User: The target is a lipocalin-like domain-containing protein from Polyangiaceae.

Target sequence: MRTRVSTALALAIALPAVAGCSKSPRDRLQGRWLGESIVNAPSDQVTRATGWVTGTALDFSGSKVTVTIPAESPRNGTFKVTKAEGDRLTVAFLRPEGSRDEAEFQMGPDDKKLHWNIGGGQEIVLAKIQN

Starting nanobody: EVQLVESGGGLVQPGGSLRLSCAASGFTLSSYVSSWVRQAPGKGLEWIGRIDNDGSTSYNPSLKSLVTISRDNSKNTLYLQMNSLRAEDTATYYCATRDEYGLASVIFYWGQGTTVTVSS

Predicted structure:
Amino acid sequence: MRTRVSTALALAIALPAVAGCSKSPRDRLQGRWLGESIVNAPSDQVTRATGWVTGTALDFSGSKVTVTIPAESPRNGTFKVTKAEGDRLTVAFLRPEGSRDEAEFQMGPDDKKLHWNIGGGQEIVLAKIQN
Amino acid sequence: EVQLVESGGGLVQPGGSLRLSCAASGFTLSSYVSSWVRQAPGKGLEWIGRIDNDGSTSYNPSLKSLVTISRDNSKNTLYLQMNSLRAEDTATYYCATRDEYGLASVIFYWGQGTTVTVSS
């Protein structure tokens, strides 16, 4: 009597991997992200914008965030993911004095890149830095 | 179309003063946060200061005593007054703009720049 080759072995492997990859959006953001490039900058601005972007960093630690911009003091606050649609995240930022702003991000493959939607139809692409 | 056009650069003697202008078209400057940034030859970008929507200013501490930023809303023009100029102030000066001040606000548009050379 021949037994079917297809056992439930493949299904069991898939379930643990899915459960282990189901990080919260907050956990996916954790760590330090360094600006590496800008998308859709006007062509006559690309060099300046790239120079600015490569000094830009985001550092998410727990519920805290630090935003580093070239030649400015770091900006500190807290953050909360207010909307998550797969890899597209809406993040609220709160400053210590109570003011609030929001940004949209797109998480890249394997959570190694972060696409930050900024004004003017442009995006900053940041790379996650090994801690 | 959106433009920021800097002017007023040129050759100036050490100790001199200069006022740079940044004329905006295609948008209203007072609806945005505007900044002055400079780049000396062979150096990185250096932030000079900003003027917020409400007219409040903030400056790089190392430059604060030498510079003043102002805005004329009727002319949609940003100004940088520089005094007591030194050779190290030789740079290309840019105006730039971003959305209202916030944690996630970054510069998204830059002017073409105007060059200041401080030399005797």

Expert: All structures here, and each mutation's effect on binding, are computed rather than measured.

User: Numbering each chain sequentially, what does Y101D/A104P/S105A in the nanobody's CDR3 do?

Expert: It scores below the starting design. Originally, binder Y101 rests against target R95, A104 against target F93 and W116, and the backbones of A104 and S105 hydrogen-bond to target D101 and R75, respectively. The variant cannot be placed reliably, so its contacts offer no explanation.

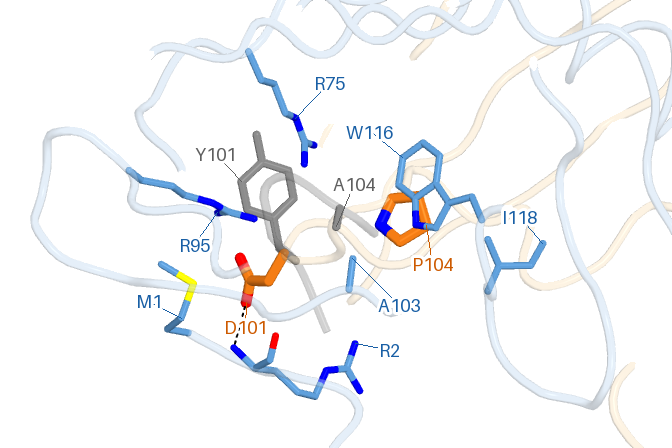
Binder A104P and Y101D near target R75, R95 and W116, with old side chains gray, new ones orange and target residues blue. The close-ups each come from a single predicted structure, whose polar contacts are dashed; the description keeps to bonds found in a majority of the models.

User: What about R98A, earlier in CDR3?

Expert: It is predicted to be beneficial and becomes the current lead. Binder R98 forms a salt bridge with target E72 but sits near the positive target R75, whereas alanine makes no lasting contact. Binder R50 takes over the bridge, and binder E100 pairs with target R95. Since R50 also approaches R75, the gain may reflect rearranged charge pairs more than simple relief of repulsion.

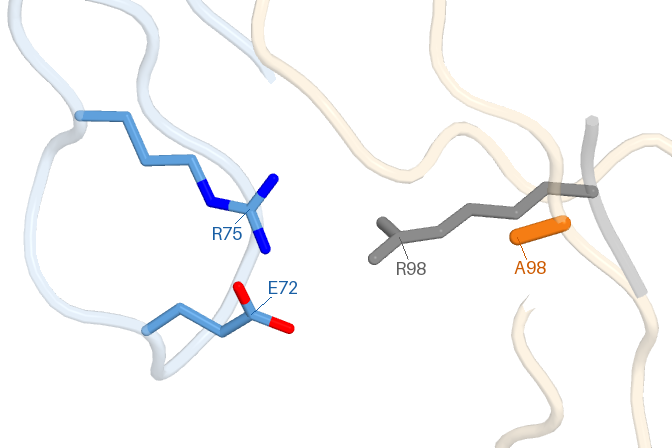
Binder R98A with target E72 and R75.

User: And adding A104P alone?

Expert: That scores far below the current lead. Binder A104 only grazes target V67, I69, R75 and W116. Proline presses against V67 and W116, but binder Y101 loses target W116 and binder L103 loses target R95. Proline restricts the backbone and removes its amide hydrogen, which may distort the loop.

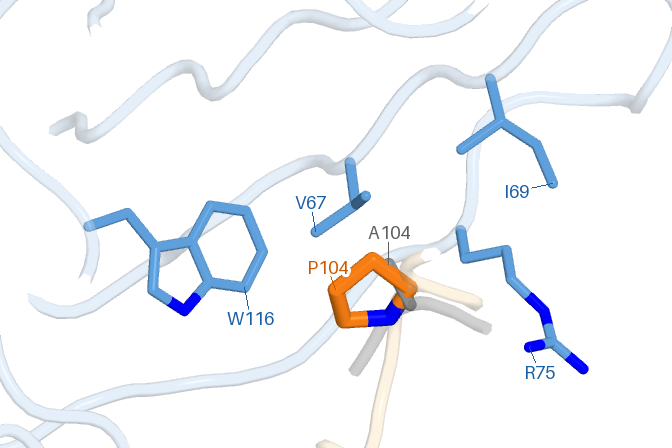
Binder A104P among target V67, I69, R75 and W116.

User: How does A104P/S105E fare?

Expert: The pair is predicted to be deleterious. Binder S105 skims target I69 and R75, while glutamate lies against both and forms salt bridges with target R75 and R95. Proline makes little contact, and the bridges from binder R50 and E100 disappear. The setback is smaller than with A104P alone, suggesting that glutamate partly compensates.

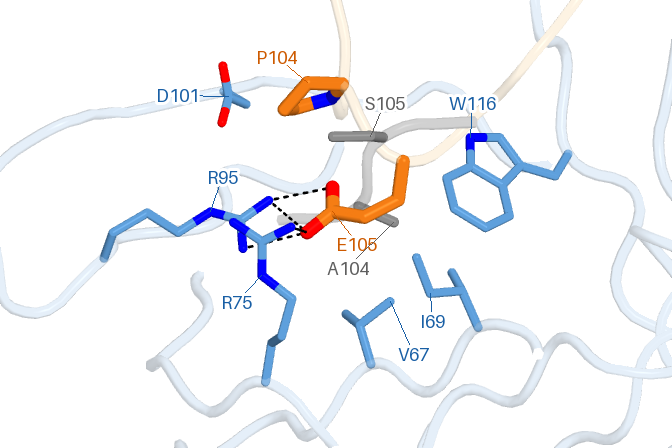
Binder A104P and S105E near target I69, R75 and R95.

User: What happens with L103S in the same loop?

Expert: It is predicted to be neutral, so the current lead stays. Binder L103 nestles against target V67, F93 and R95, while serine merely brushes target R75. Binder Y101 picks up target F93 and A103, perhaps making up for the missing leucine.

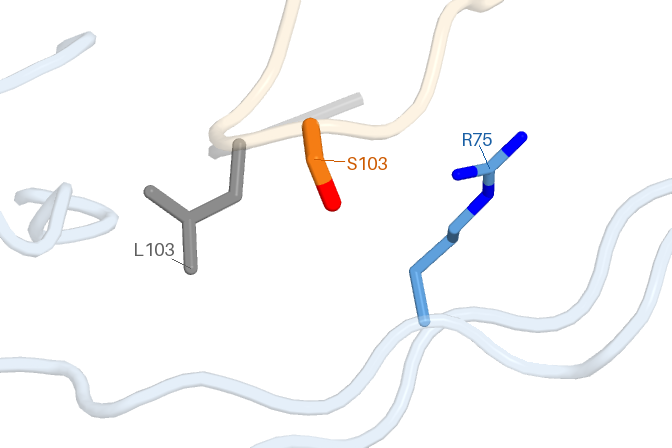
Binder L103S beside target R75, with the old binder laid onto the new pose.

User: And Y101Q/I107Y, also in CDR3?

Expert: This variant scores below the current lead. Binder Y101 lies against target W116 and I118 and hydrogen-bonds to the I118 backbone; glutamine keeps none of that. Binder Y107 retains isoleucine's contact with target W52, adding target I69 and a hydrogen bond to target E72. The pose also shifts and framework contacts are lost, so neither mutation can be singled out.

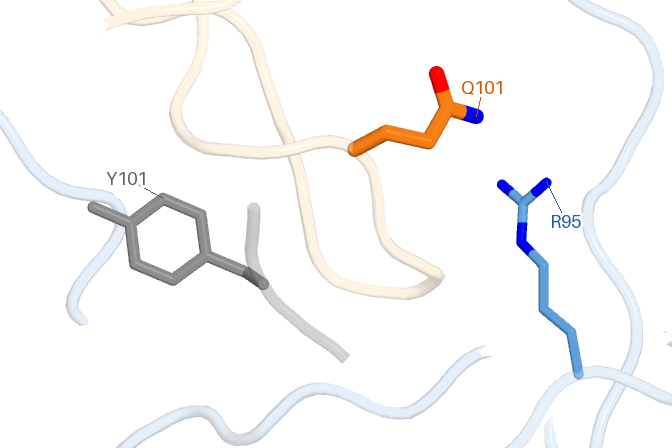
Binder Y101Q near target R95, with the old binder overlaid on the new pose.

User: What does Y101K/I107F/F108R do?

Expert: It is predicted to be deleterious. Lysine gives up the tyrosine's contacts with target W116 and I118, while binder F107 stays on target W52. Binder R108 keeps the backbone hydrogen bond to target Q122 and adds one to target I118. These gains apparently fall short, though the responsible mutation is unclear.

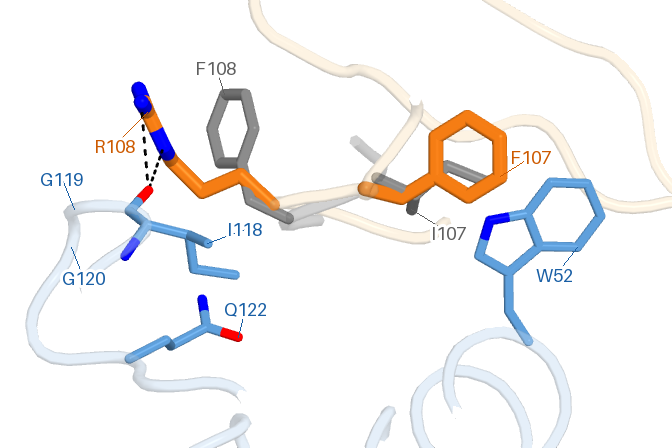
Binder I107F and F108R with target W52, I118 and Q122.

User: How about Y101D/S105A/F108R?

Expert: It scores below the current lead. Binder position 101 again loses its aromatic packing, binder A105 hardly reaches the target, and binder R108 adds contact with target G119. The bridge from binder E100 to target R95 also goes. Both variants containing F108R fare worse, but neither isolates it.

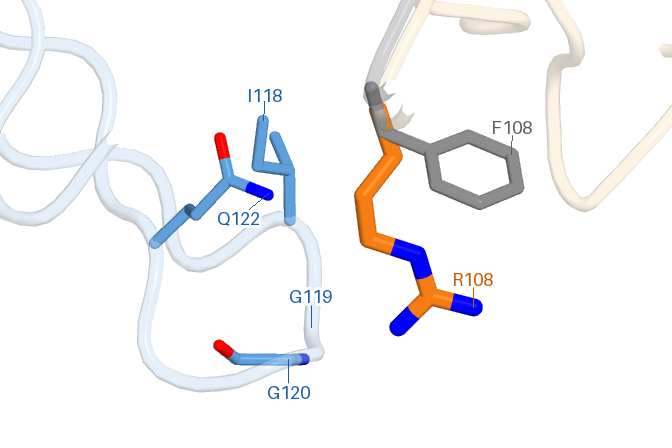
Binder F108R beside target I118, G119, G120 and Q122.

User: What about V106K, within CDR3?

Expert: It is predicted to be strongly deleterious. Binder V106 sits against the hydrophobic target residues W116 and I118. No dependable pose emerges for the variant, but burying a long, charged side chain there would plausibly be costly.

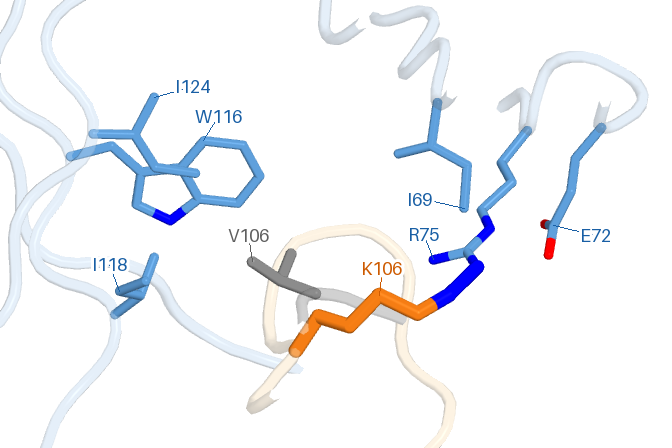
Binder V106K with target W116, I118 and I124.

User: And Y109K, at the end of CDR3?

Expert: That scores below the current lead. Both tyrosine and lysine lie against target Q45, so the local contact does not explain it. Changes elsewhere may matter: binder E100 loses its bridge to target R95, and binder Y101 leaves target W116.

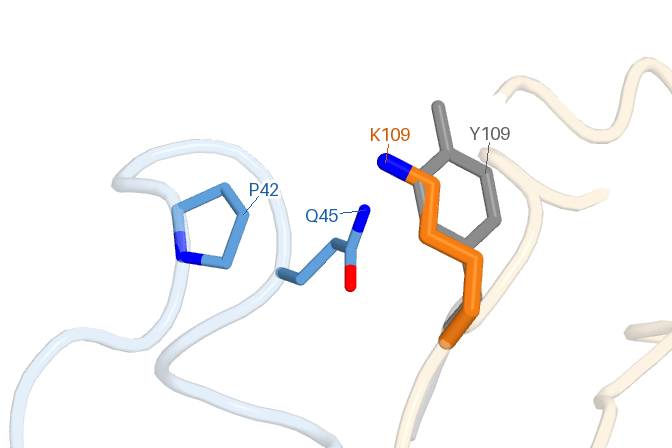
Binder Y109K next to target P42 and Q45.

User: What does L103R do?

Expert: Arginine here is predicted to be deleterious. It keeps the backbone hydrogen bond to target R75 but loses leucine's packing against target V67, F93 and R95. Serine loses that packing without penalty, so the likelier problem is bulk or positive charge near the target's arginines.

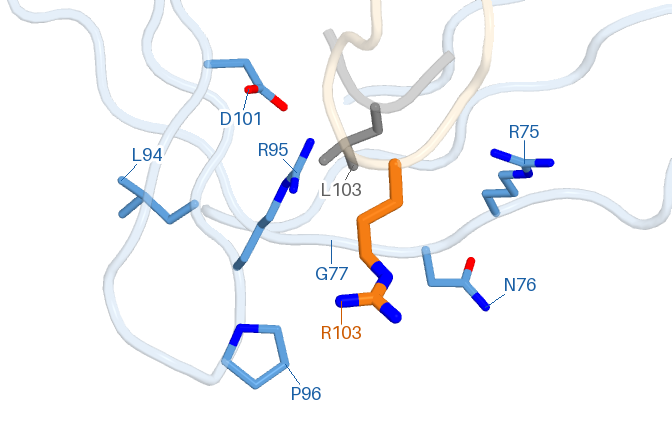
Binder L103R among target R75, R95 and D101.

User: How does R50Y in CDR2 fare?

Expert: It scores below the current lead. Binder R50 pairs with target E72, whereas tyrosine finds no stable partner. That salt bridge seems worth the proximity to target R75, although binder L45, W47 and E100 also lose contacts.

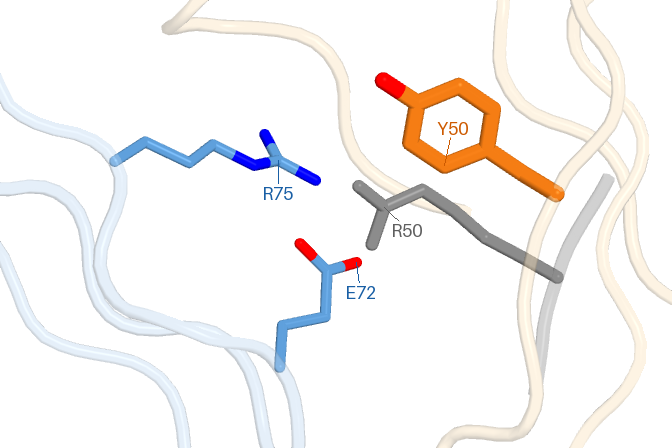
Binder R50Y with target E72 and R75.

User: What about Y101K/S105E/I107F?

Expert: This variant scores above the current lead and replaces it, retaining R98A. Where serine makes only glancing contact, binder E105 forms a salt bridge with target R75, lies against target W52 and I69, and has a backbone hydrogen bond with W52. Binder F107 stays on W52, while K101 hardly engages and binder R50 loses its bridge. Y101K/I107F is unfavorable alongside F108R, so the difference probably lies in gaining glutamate, keeping F108, or both.

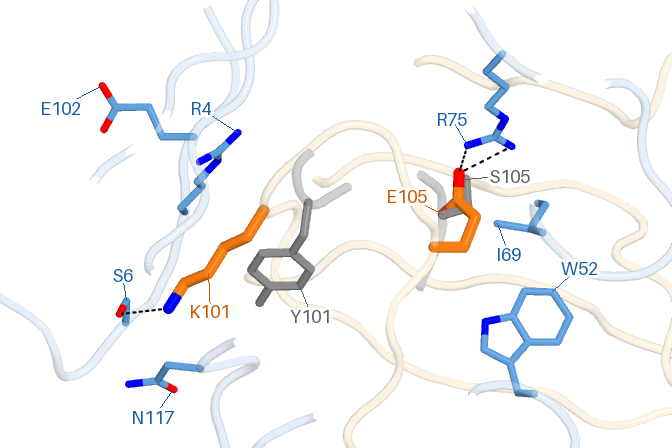
Binder Y101K and S105E with target W52, I69, R75 and E102.

User: And S31N/Y109T?

Expert: The pair is predicted to be beneficial and is carried forward into the current lead. Binder position 31, in CDR1, has no persistent target contact before or after. Binder T109 replaces tyrosine's packing against target Q45 with a hydrogen bond, a natural match between hydroxyl and amide. That may explain the gain, but neither mutation is tested alone.

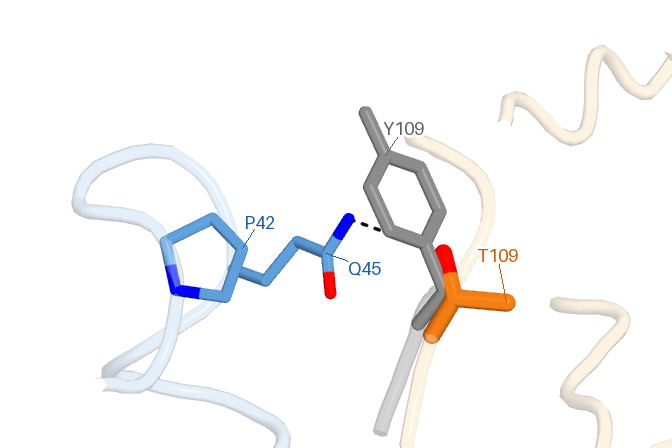
Binder Y109T next to target P42 and Q45.

User: What happens with K101R/F107V?

Expert: It scores far below the current lead. Binder R101 reaches target I118, which lysine does not, and V107 still touches target W52. However, binder E46 loses target A71 and binder W47 loses target I69. Valine may cover the tryptophan less well than phenylalanine, though arginine could also contribute.

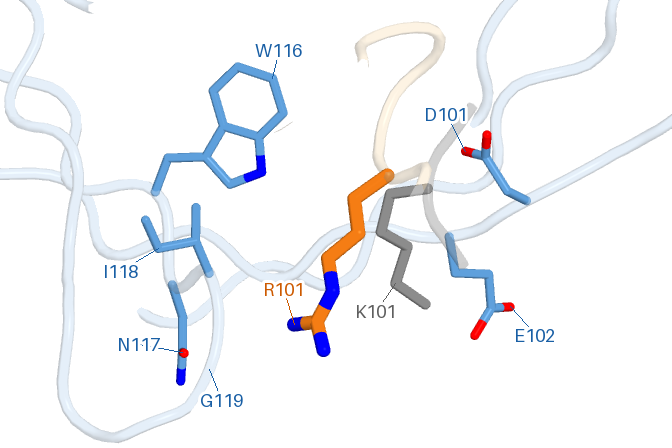
Binder K101R near target D101, W116 and I118.

User: How about L103V/V106S/F107L?

Expert: Together they are predicted to be strongly deleterious. Binder V103 keeps target F93 but trades target V67 and R95 for W116. Binder S106 loses target I124 and puts a polar group against target W116 and I118, while L107 remains on target W52. Shrinking all these side chains probably loosens the hydrophobic fit.

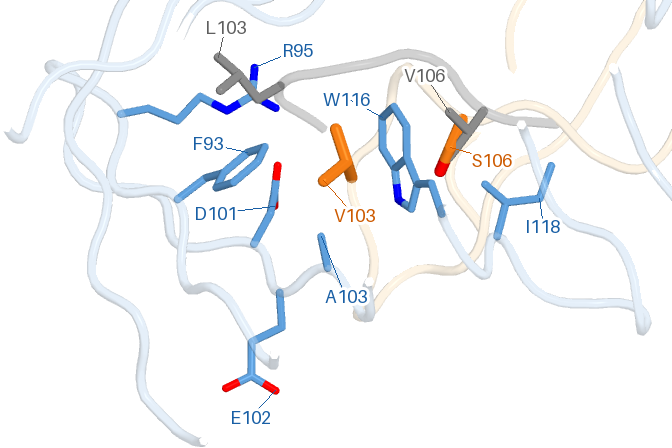
Binder L103V and V106S near target F93, W116 and I118, with the old binder laid onto the new pose.

User: And L103I/A104D?

Expert: This scores far below the current lead. Like valine, binder I103 contacts target F93 and W116 but misses V67 and R95. Binder D104 exchanges alanine's contact with target W116 for a salt bridge to target R95, close to the negative target D101. Repulsion, isoleucine's different branching, or both could be responsible.

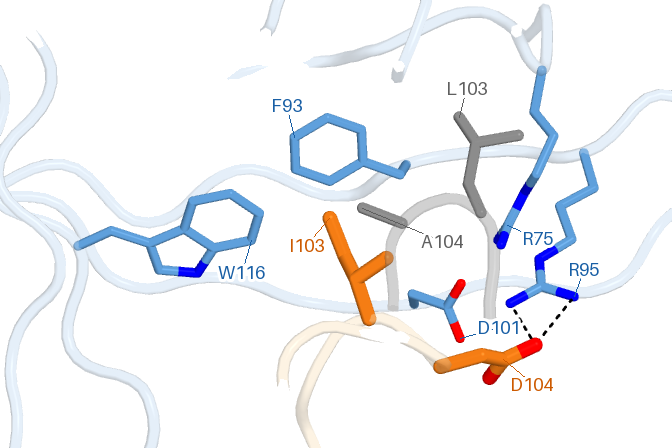
Binder L103I and A104D near target F93, R95 and D101, with the old binder overlaid on the new pose.

User: Which design comes out best overall?

Expert: The nanobody carrying S31N/R98A/Y101K/S105E/I107F/Y109T, which scores far above the start and has a confidently predicted interface.

Its sequence: EVQLVESGGGLVQPGGSLRLSCAASGFTLSNYVSSWVRQAPGKGLEWIGRIDNDGSTSYNPSLKSLVTISRDNSKNTLYLQMNSLRAEDTATYYCATADEKGLAEVFFTWGQGTTVTVSS

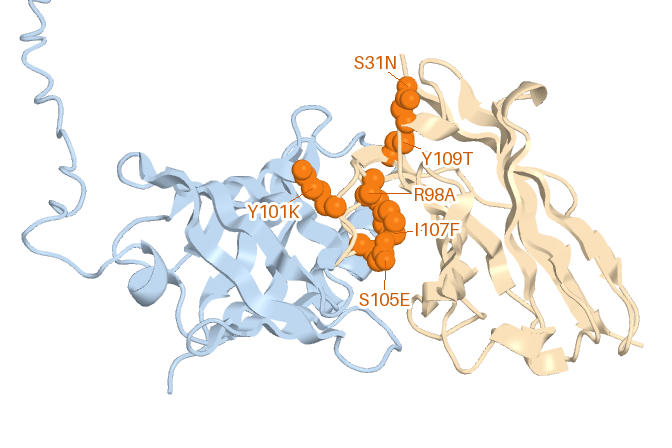
The whole final complex, with the target pale blue, the binder pale orange and side chains that differ from the start as orange spheres.

User: What does this target want from a binder?

Expert: The predictions favor hydrophobic cover for target W52, supplied by binder F107 and the unvaried framework residues V37, L45, W47 and W110. They also favor a small residue at binder 104 against target W116, and a nonpolar one at 106 against target W116, I118 and I124. Binder L103 fits against target V67, F93 and R95, although serine is tolerated while binder Y101 is present.

Around that core, they favor alanine over arginine at binder 98. Glutamate at 105 facing target R75 and threonine at 109 facing target Q45 also look useful, though both are seen only in combinations. Binder Y101 is replaceable in the right company.

The predictions argue against proline at binder 104, lysine at 106 or 109, arginine at 103 and tyrosine at 50. With less certainty, because other mutations accompany them, they also disfavor valine or isoleucine at 103, aspartate at 104, serine at 106, smaller replacements for F107 and arginine at 108.